Interviewer: The target is an archaeal polymerase nucleotidyl transferase domain-containing protein.

Target sequence: MIETARRRAEMVRRWREFVGMLAEAVRKVLGDADVYVFGSVVTGECVASSDVDVLVVSDRVPESMLERGALKVEIEDAAGLPVYHPFELHFVKPDEAMHYFKKIGRNILRV

Starting nanobody, numbered sequentially: QVQLVESGGGSVQAGGSLRLSCAASGTTSILKAMGWFRQAPGKEREGVAALHPKYLETYYADSVKGRFTVSLDNAKNTVYLQMNSLKPEDTALYYCAASDGYSLNEKDPRVRIYWGQGTQVTVSA

Computed backbone of the complex, before any changes:
Amino acid sequence: MIETARRRAEMVRRWREFVGMLAEAVRKVLGDADVYVFGSVVTGECVASSDVDVLVVSDRVPESMLERGALKVEIEDAAGLPVYHPFELHFVKPDEAMHYFKKIGRNILRV
Amino acid sequence: QVQLVESGGGSVQAGGSLRLSCAASGTTSILKAMGWFRQAPGKEREGVAALHPKYLETYYADSVKGRFTVSLDNAKNTVYLQMNSLKPEDTALYYCAASDGYSLNEKDPRVRIYWGQGTQVTVSA
């Protein structure tokens, strides 16, 4: 429990390194994709227990939520993430991404 | 080399609950995804819920979110589907499925999908 929480907090602190590995995994699985980070790690308001929100935009994202779930796990495994990790992956098609960009605004970083 | 056996189907009135079980046997260590599908008369089979044993992550069709819960008992190699607040439109033959890859999509050439024989769920108005 303490070691698991410590490892998770370390990944939050080193989020840029892990997001880089996630982006590489995304390219291997989806090919063309845009990867963004948003939320408290971008605004500087994150704490050790924060999530790291990652938005993946690609025409190859499937329509089915079950298939999007399969994609998420495949990418987590390809990136070598442990079972407990802070990265919240969101998969959307380009037309769905417009709603994300409107809600998030300027607090988003392209990877 | 994987066999799946469903149980727990039956008839209930609307608003009722049922719990389906799917016992996996054989070379179950190769399985990366498990889930439930259903097929109503005259309709195509549709995905209901999926679970990935490694990350214990669960996913649901929009039509069942909040009412159905998929779970896994690793010690028994058994996946469950708890179905609450059942509706007549949930009436279908329910199939357990498992995959040696991440996807439960029959059209994905990278995976082998194993199917159970199905268990009937009937929900009366």
């Amino acid at each position: 429990m303490i070691e698991t929480a410590r490892r998770r907090a370390e990944m939050v602190r080193r989020w840029r390194e892990f997001v880089g590995m996630l982006a590489e995994a995304v390219r291997k699985v989806l090919g063309d994709a845009d990867v963004y980070v948003f939320g408290s790690v971008v605004t500087g308001e994150c704490v050790a227990s924060s999530d790291v929100d990652v938005l993946v935009v690609s025409d190859r994202v499937p329509e089915s939520m079950l298939e999007r779930g399969a994609l998420k796990v495949e990418i987590e495994d390809a990136a070598g993430l442990p079972v407990y990790h802070p990265f919240e992956l969101h998969f959307v098609k380009p037309d769905e991404a417009m709603h994300y960009f409107k809600k998030i605004g300027r607090n988003i970083l392209r990877v | 080399q994987v066999q799946l056996v469903e149980s727990g189907g039956g008839s209930v009135q609307a608003g009722g609950s049922l719990r389906l079980s799917c016992a996996a046997s054989g070379t179950t260590s190769i399985l990366k995804a498990m889930g439930w599908f259903r097929q109503a008369p005259g309709k195509e089979r549709e995905g209901v819920a999926a679970l990935h044993p490694k990350y214990l992550e669960t996913y649901y069709a929009d039509s069942v979110k909040g009412r159905f819960t998929v779970s896994l008992d690793n010690a028994k190699n058994t996946v469950y589907l708890q179905m609450n607040s059942l509706k007549p439109e949930d009436t279908a033959l329910y199939y357990c499925a498992a995959s040696d890859g991440y996807s439960l999509n029959e059209k994905d050439p990278r995976v082998r999908i194993y199917w159970g024989q199905g268990t009937q769920v009937t929900v009366s108005a």

Designer: Every structure and binding outcome here is a computer prediction rather than a measurement.

Interviewer: What does His52→Tyr, in the binder's CDR2, do to binding?

Designer: Predicted binding becomes far stronger, and this mutant becomes the template for further mutations. Both rings rest on the target's helical Ala70 and Val73, while binder Ala50 loses its packing against target Leu66. The larger tyrosine may cover that nonpolar patch better, though the contacts alone don't explain so large a gain.

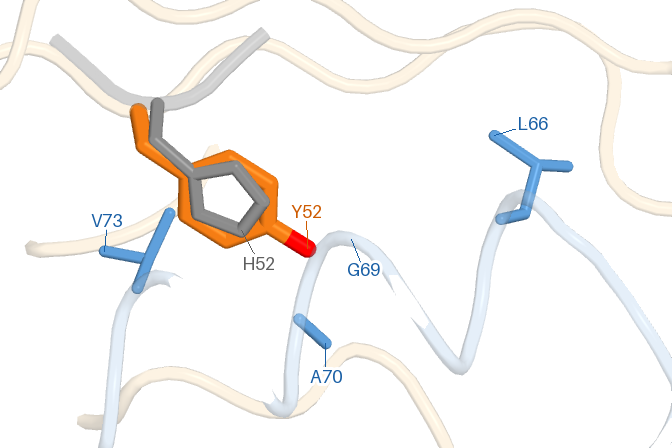
His52→Tyr beside target Leu66, Gly69, Ala70 and Val73, with the old side chain gray, the new one orange and target residues blue. Dashes in these pictures mark polar contacts in a single prediction; a bond that most other predictions lack is treated as absent in the text.

Interviewer: Should Lys54→Ile, also in CDR2, bind worse than the template?

Designer: Yes, it is predicted to bind worse. Lysine forms a salt bridge with target Asp77, whereas isoleucine only grazes that residue and target Val83. It seems to give up a charge pair for very little packing.

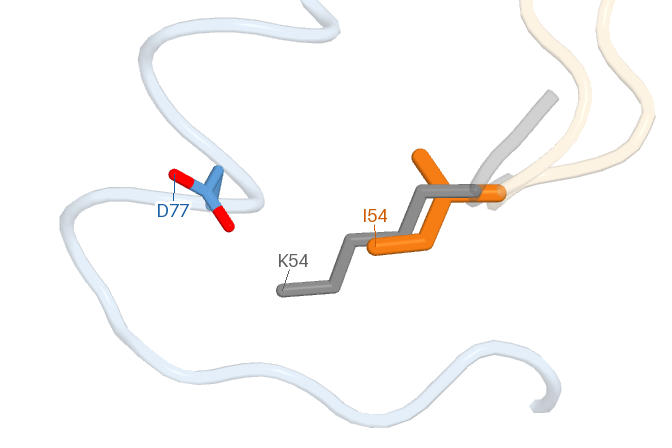
Lys54→Ile beside target Asp77.

Interviewer: Would Tyr52→Ser + Tyr55→Pro be a stronger or a weaker candidate?

Designer: Far weaker, by prediction, with no reliable placement on the target. In the template, Tyr55 lies against target Val73, Glu76, Asp77 and Val83 and hydrogen-bonds to the target's backbone. Removing both rings probably strips away much of the packing, and proline may distort CDR2, but their effects can't be separated.

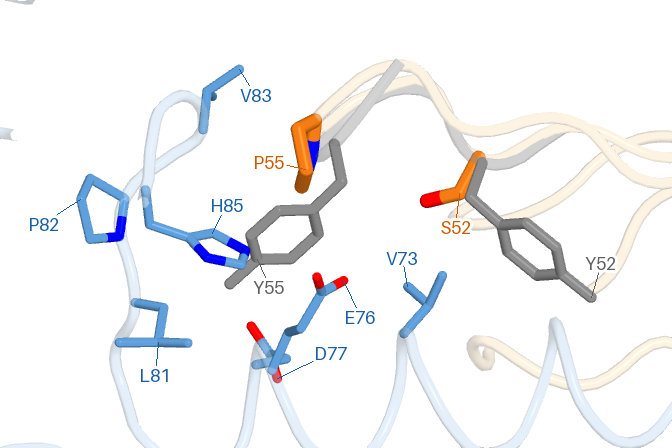
Tyr52→Ser + Tyr55→Pro laid onto the template's pose, near target Val73, Glu76, Asp77 and Val83.

Interviewer: Will Asn105→Ser, in CDR3, let the binder engage more strongly?

Designer: No, about as strongly, the prediction says. Asparagine only brushes target Glu67, and serine makes no lasting contact, so there is apparently little to lose. The template keeps Asn105.

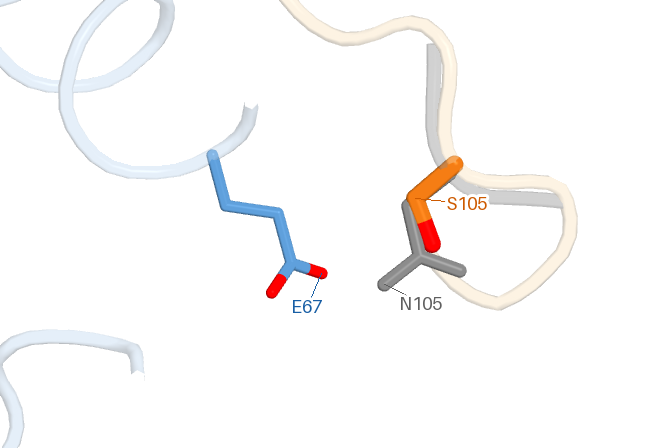
Asn105→Ser beside target Glu67.

Interviewer: What consequence does Glu57→Asp have in CDR2?

Designer: Computed binding becomes far weaker. Either acid pairs with target Lys72, touches target Val73 and sits near the like charge of target Glu76. Aspartate's shorter reach might strain that arrangement, but the unchanged contacts leave the drop unexplained.

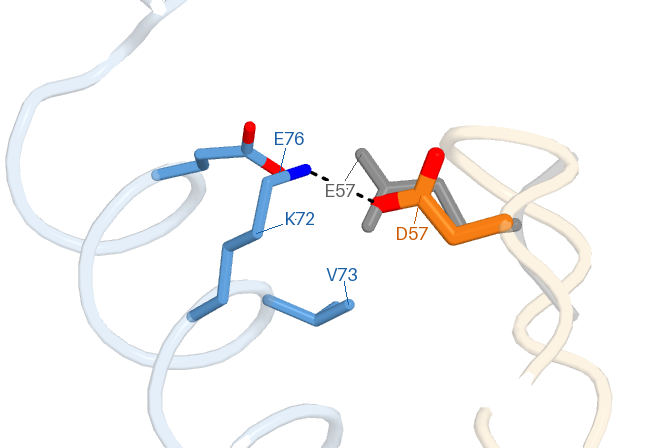
Glu57→Asp beside target Lys72, Val73 and Glu76.

Interviewer: Should we expect Glu57→Asp + Arg110→Ala to bind worse than the template?

Designer: Yes, far worse in the prediction, which yields no dependable pose. Alanine cannot make the salt bridge that CDR3's Arg110 forms with target Glu74. However, Asp57 is already very costly alone, so this doesn't tell us what the arginine is worth.

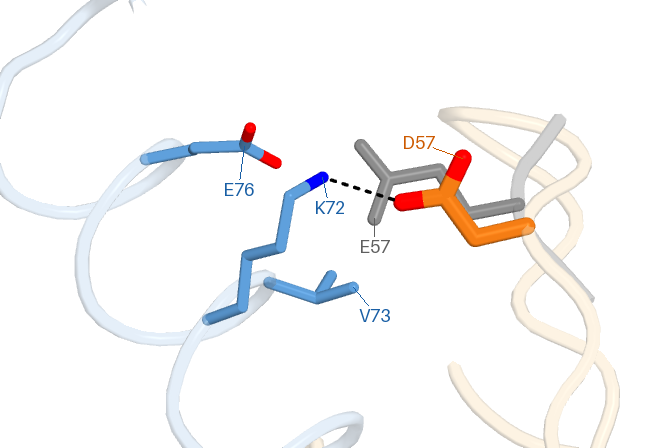
The Glu57→Asp mutation of this pair, with target Lys72, Val73 and Glu76.

Interviewer: Is Ala50→Lys + Leu56→Phe a stronger or a weaker candidate?

Designer: Much weaker, as modelled, and its position on the target is uncertain. In the template, these CDR2 residues just skim target Leu66 and Val83, respectively. A long, charged lysine may fit poorly beside leucine, or phenylalanine may crowd its neighbours; either could be responsible.

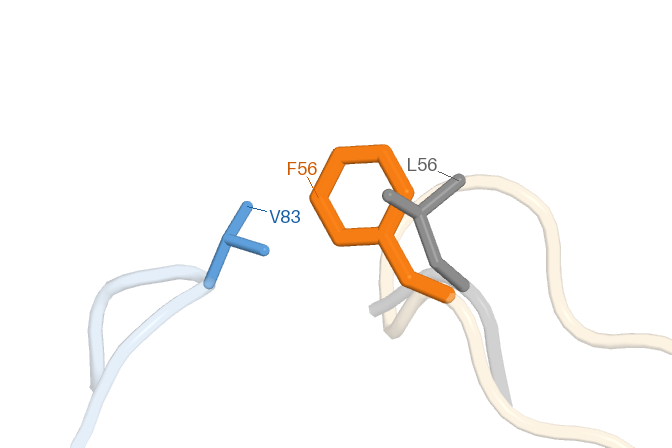
Leu56→Phe laid onto the template's pose, beside target Val83.

Interviewer: Will Tyr55→Arg + Glu57→Arg make the binder engage more strongly?

Designer: Yes, it is predicted to, and this becomes the template. Both arginines form salt bridges with target Glu76, which previously faced the binder's acidic Glu57, and both lie against target Val73. Arg55 hydrogen-bonds to the backbone of the target's loop at Leu81 and Pro82, and Arg57 to target His85. Binder Leu56 also settles onto target Val83.

The salt bridges from binder Glu57 to target Lys72 and from binder Lys54 to target Asp77 disappear. Turning repulsion into attraction around Glu76 plausibly outweighs that, though the credit belongs to the pair.

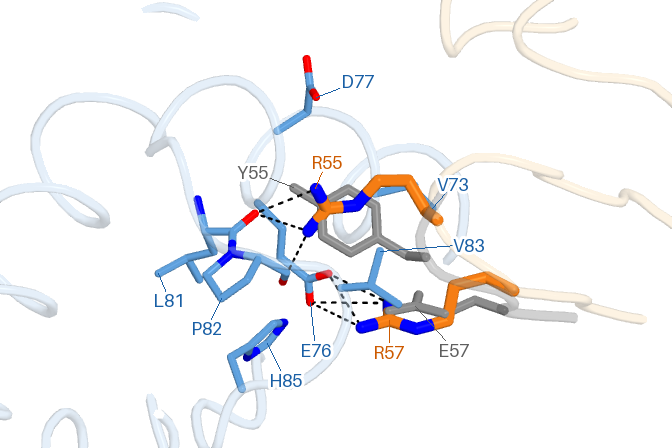
Tyr55→Arg + Glu57→Arg with target Val73, Glu76, Asp77, Leu81, Pro82 and His85.

Interviewer: How does Met34→Leu, in CDR1, affect binding?

Designer: Predicted binding is essentially unchanged. Neither side chain keeps any contact with the target, and exchanging similar nonpolar residues probably disturbs little. Met34 stays.

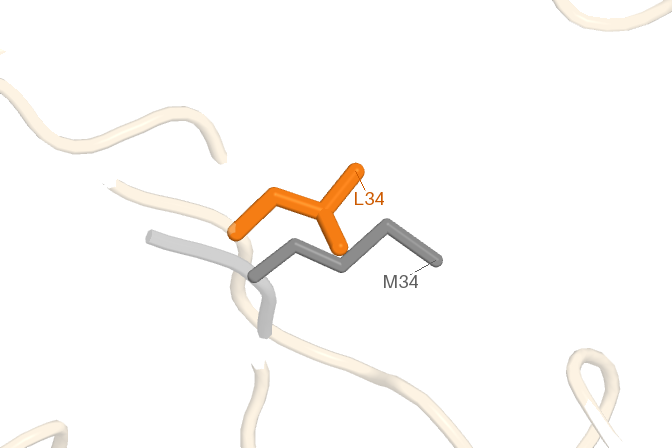
Met34→Leu, with no target residue close enough to draw.

Interviewer: Should Leu56→Gly + Arg57→Lys bind worse than the template?

Designer: Yes, the prediction is worse. Glycine gives up leucine's contact with target Val83. Lysine still meets the target's Val73, but loses arginine's bonds to Glu76 and His85 and sits near positively charged Lys72. Charge alone may not replace arginine's broad hydrogen-bonding tip, although glycine could also loosen the loop.

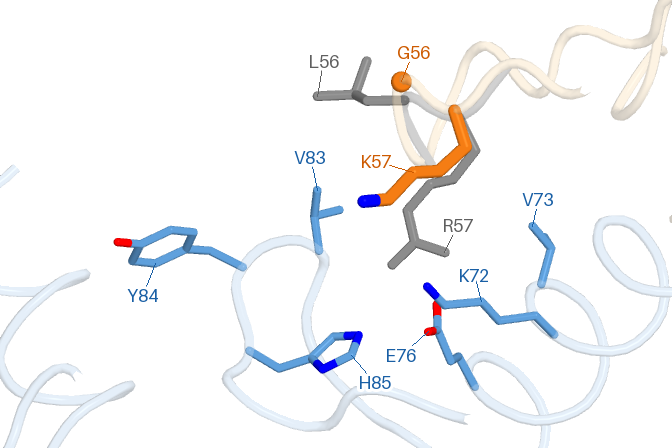
Leu56→Gly + Arg57→Lys with target Lys72, Val73, Glu76, Val83 and His85.

Interviewer: Would Lys54→Pro + Arg57→Lys make a stronger or a weaker candidate?

Designer: A far weaker one, by computation. Lys57 again touches target Val73 without bonding to target Glu76 or His85. Binder position 54 only grazes target Val83 before and after, so any cost from proline may come from its constraint on the CDR2 backbone.

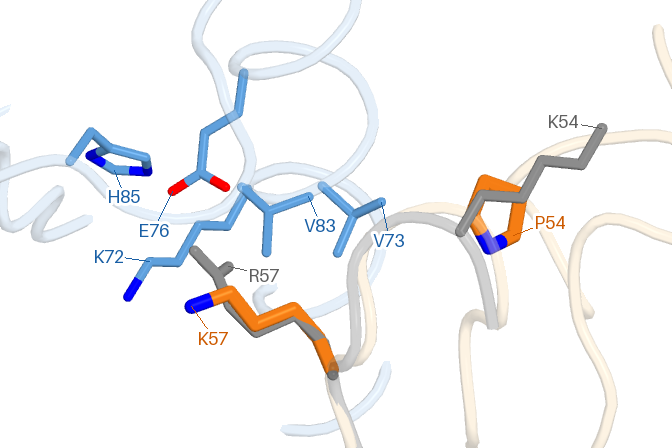
Lys54→Pro + Arg57→Lys with target Lys72, Val73, Glu76, Val83 and His85.

Interviewer: Will Arg55→Phe give a tighter hold on the target?

Designer: No, a looser one is predicted. Phenylalanine lies along the target's Val73, Glu76 and Asp77, but cannot reproduce the salt bridge to Glu76 or the hydrogen bonds to the target's loop. Binder Lys54 regains its bridge to Asp77, while binder Arg57 nears the like charge of target Lys72. Packing alone seems insufficient at position 55.

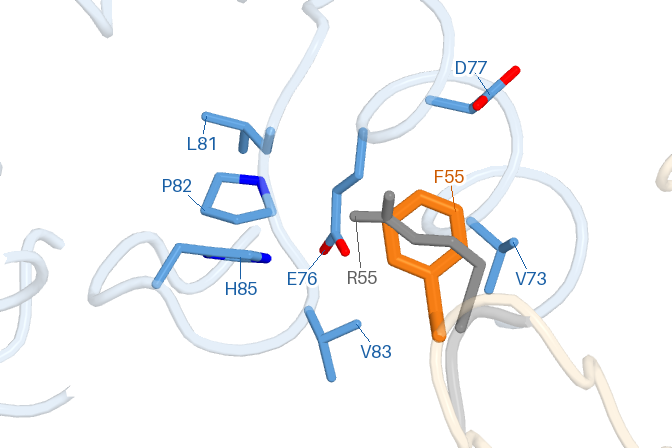
Arg55→Phe with target Val73, Glu76, Asp77, Leu81 and Pro82.

Interviewer: What follows from Lys54→Arg + Asn105→Ser?

Designer: Modelled binding stays about the same, and the template stands. Either basic residue at 54 only skims target Val83, and serine drops a faint contact with target Glu67. Both positions look peripheral in this template.

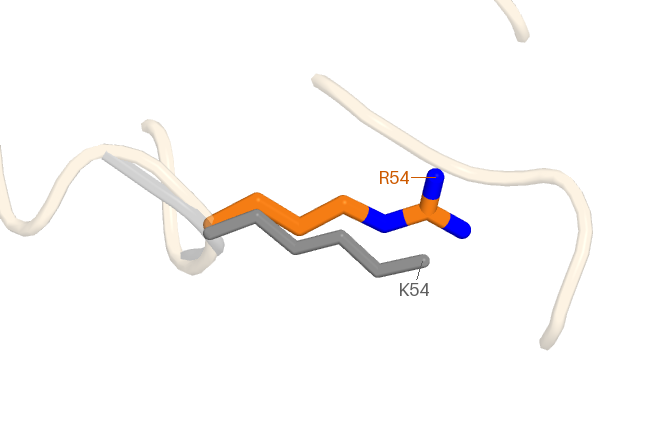
Lys54→Arg, with no target residue near enough to draw.

Interviewer: Is Leu56→Arg + Tyr102→Leu likely to bind worse than the template?

Designer: No, it is predicted to bind about equally, and isn't carried forward. In CDR3, leucine keeps tyrosine's packing on the target's Val73 and Asp77, but loses its Glu74 contact and its hydrogen bond to Asp77. Arg56 hardly reaches target Val83. A restored salt bridge from binder Lys54 to target Asp77 may offset these losses.

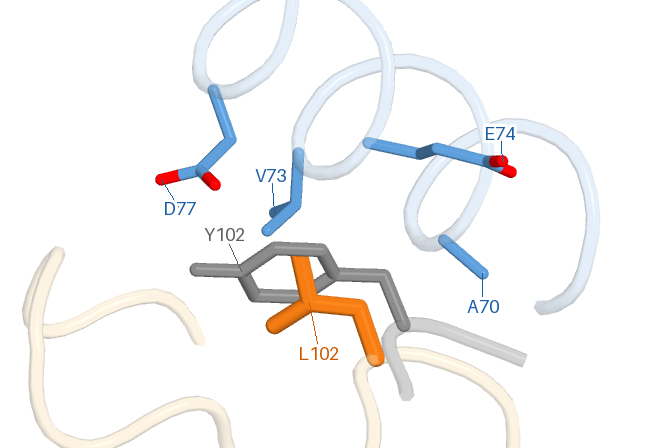
Tyr102→Leu with target Ala70, Val73, Glu74 and Asp77.

Interviewer: Would Leu56→Thr + Arg110→Lys be stronger or weaker?

Designer: Weaker, the prediction suggests. Threonine retains little of leucine's contact with target Val83, and lysine no longer forms a salt bridge with target Glu74. Binder Arg57 also loses its hydrogen bond to target His85. Both replacements are shorter and may reach their partners less well, but neither is isolated here.

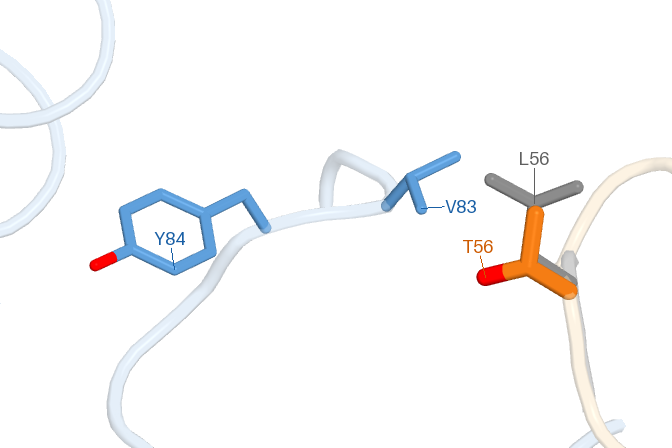
Leu56→Thr beside target Val83 and Tyr84.

Interviewer: Will Thr28→Ile + Ala50→Thr let the binder engage more strongly?

Designer: Yes, more strongly as modelled, and this becomes the template. Thr50 rests against target Leu66, which alanine scarcely reaches, while CDR1 position 28 has no steady contact either way. Binder Arg55 gains a hydrogen bond to target Glu76's backbone, and binder Asn105 bonds to target Glu67. Some contacts go, including binder Leu56 with target Val83 and binder Arg57 with target His85. A snugger fit at Leu66 is plausible, but the gain belongs to both mutations together.

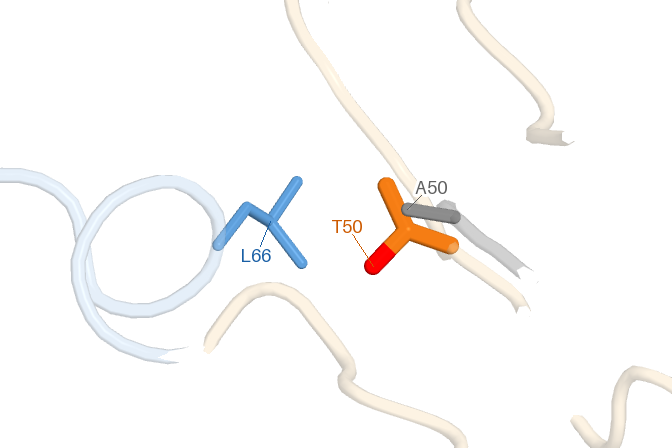
Ala50→Thr beside target Leu66.

Interviewer: What consequence does Arg57→Thr have?

Designer: Practically none for predicted binding, so Arg57 stays. Threonine loses the salt bridge to target Glu76 and only brushes target Val73, which binder Tyr59 now leans on. That bridge seems dispensable here, perhaps because binder Arg55 also pairs with Glu76.

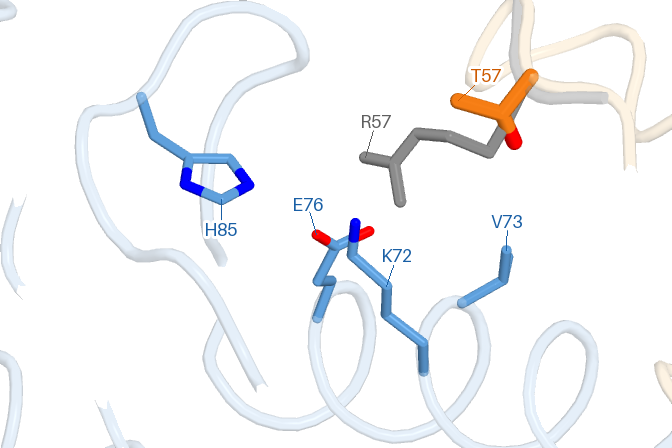
Arg57→Thr with target Lys72, Val73, Glu76 and His85.

Interviewer: Should Tyr52→Phe + Tyr102→Lys bind worse than the template?

Designer: Yes, it is expected to bind far worse. Phe52 still covers target Ala70 and Val73. Lys102 gains a salt bridge to target Asp77 but loses tyrosine's packing on target Val73 and Glu74. Since the tolerated Leu102 mutant keeps the Val73 contact, nonpolar coverage may matter there, though the missing hydroxyl at binder position 52 could also contribute.

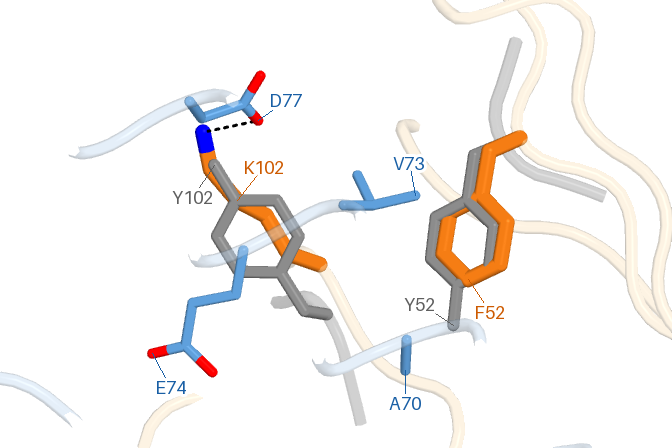
Tyr52→Phe + Tyr102→Lys with target Ala70, Val73, Glu74 and Asp77.

Interviewer: Would Arg57→Tyr be a stronger or a weaker candidate?

Designer: Neither; it is predicted to be equivalent, and the template stands. In place of arginine's salt bridge, tyrosine spreads over the target's Lys72, Val73 and Glu76 and hydrogen-bonds to Glu76 and His85. Binder Lys54 regains target Asp77, while binder Asn105 loses its bond to target Glu67. The exchanges appear to balance.

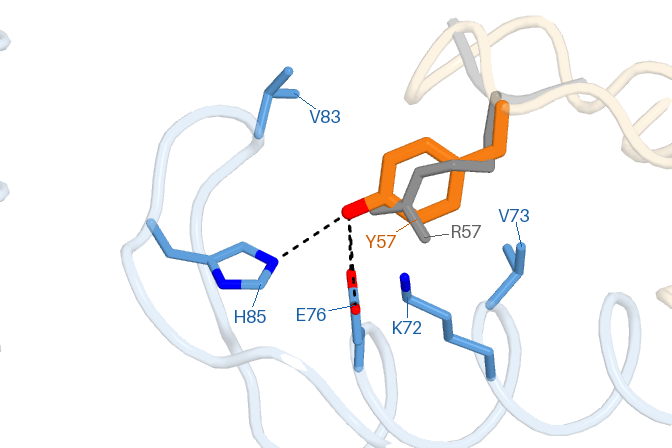
Arg57→Tyr with target Lys72, Val73, Glu76, Val83 and His85.

Interviewer: Which design comes out best overall?

Designer: The one carrying Thr28→Ile + Ala50→Thr + His52→Tyr + Tyr55→Arg + Glu57→Arg. It is predicted to bind far better than the starting nanobody, with a confidently modelled interface.

Final sequence: QVQLVESGGGSVQAGGSLRLSCAASGTISILKAMGWFRQAPGKEREGVATLYPKRLRTYYADSVKGRFTVSLDNAKNTVYLQMNSLKPEDTALYYCAASDGYSLNEKDPRVRIYWGQGTQVTVSA

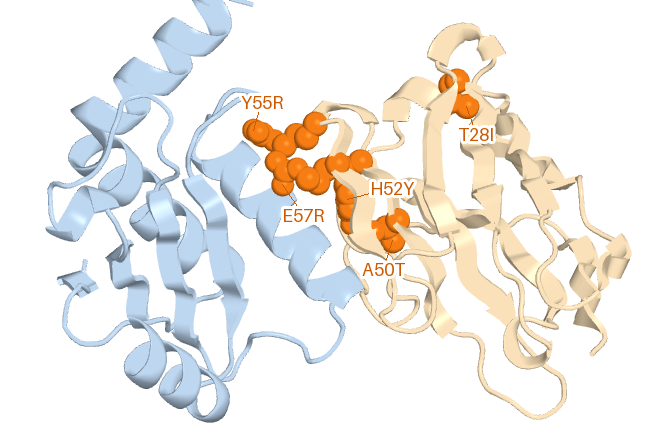
The whole final complex, with the target pale blue, the binder pale orange and side chains that differ from the start as orange spheres.

Interviewer: So what does this target want from a binder?

Designer: The predictions favor covering the nonpolar face of its helix, at Leu66, Ala70 and Val73, while offering partners to its acidic Glu74, Glu76 and Asp77. On the binder, Tyr52 has the clearest individual support. Position 55 does better with arginine, which reaches both the acids and the target's loop backbone, than with phenylalanine. Position 57 accepts arginine, threonine or tyrosine in the final design, so it need not be charged.

Paired mutations give more tentative support for a modest side chain such as threonine at binder position 50, tyrosine or leucine at 102 against target Val73, and arginine at 110 facing target Glu74.

The predictions disfavor aspartate at binder position 57, and isoleucine at 54 where it displaces a salt bridge. With the caution due to paired mutations, they also argue against proline at 54 or 55, serine at 52, glycine or threonine at 56, and lysine at 50, 57, 102 or 110. Even beside these acids, positive charge seems useful only when the side chain reaches its partner and preserves the packing around it.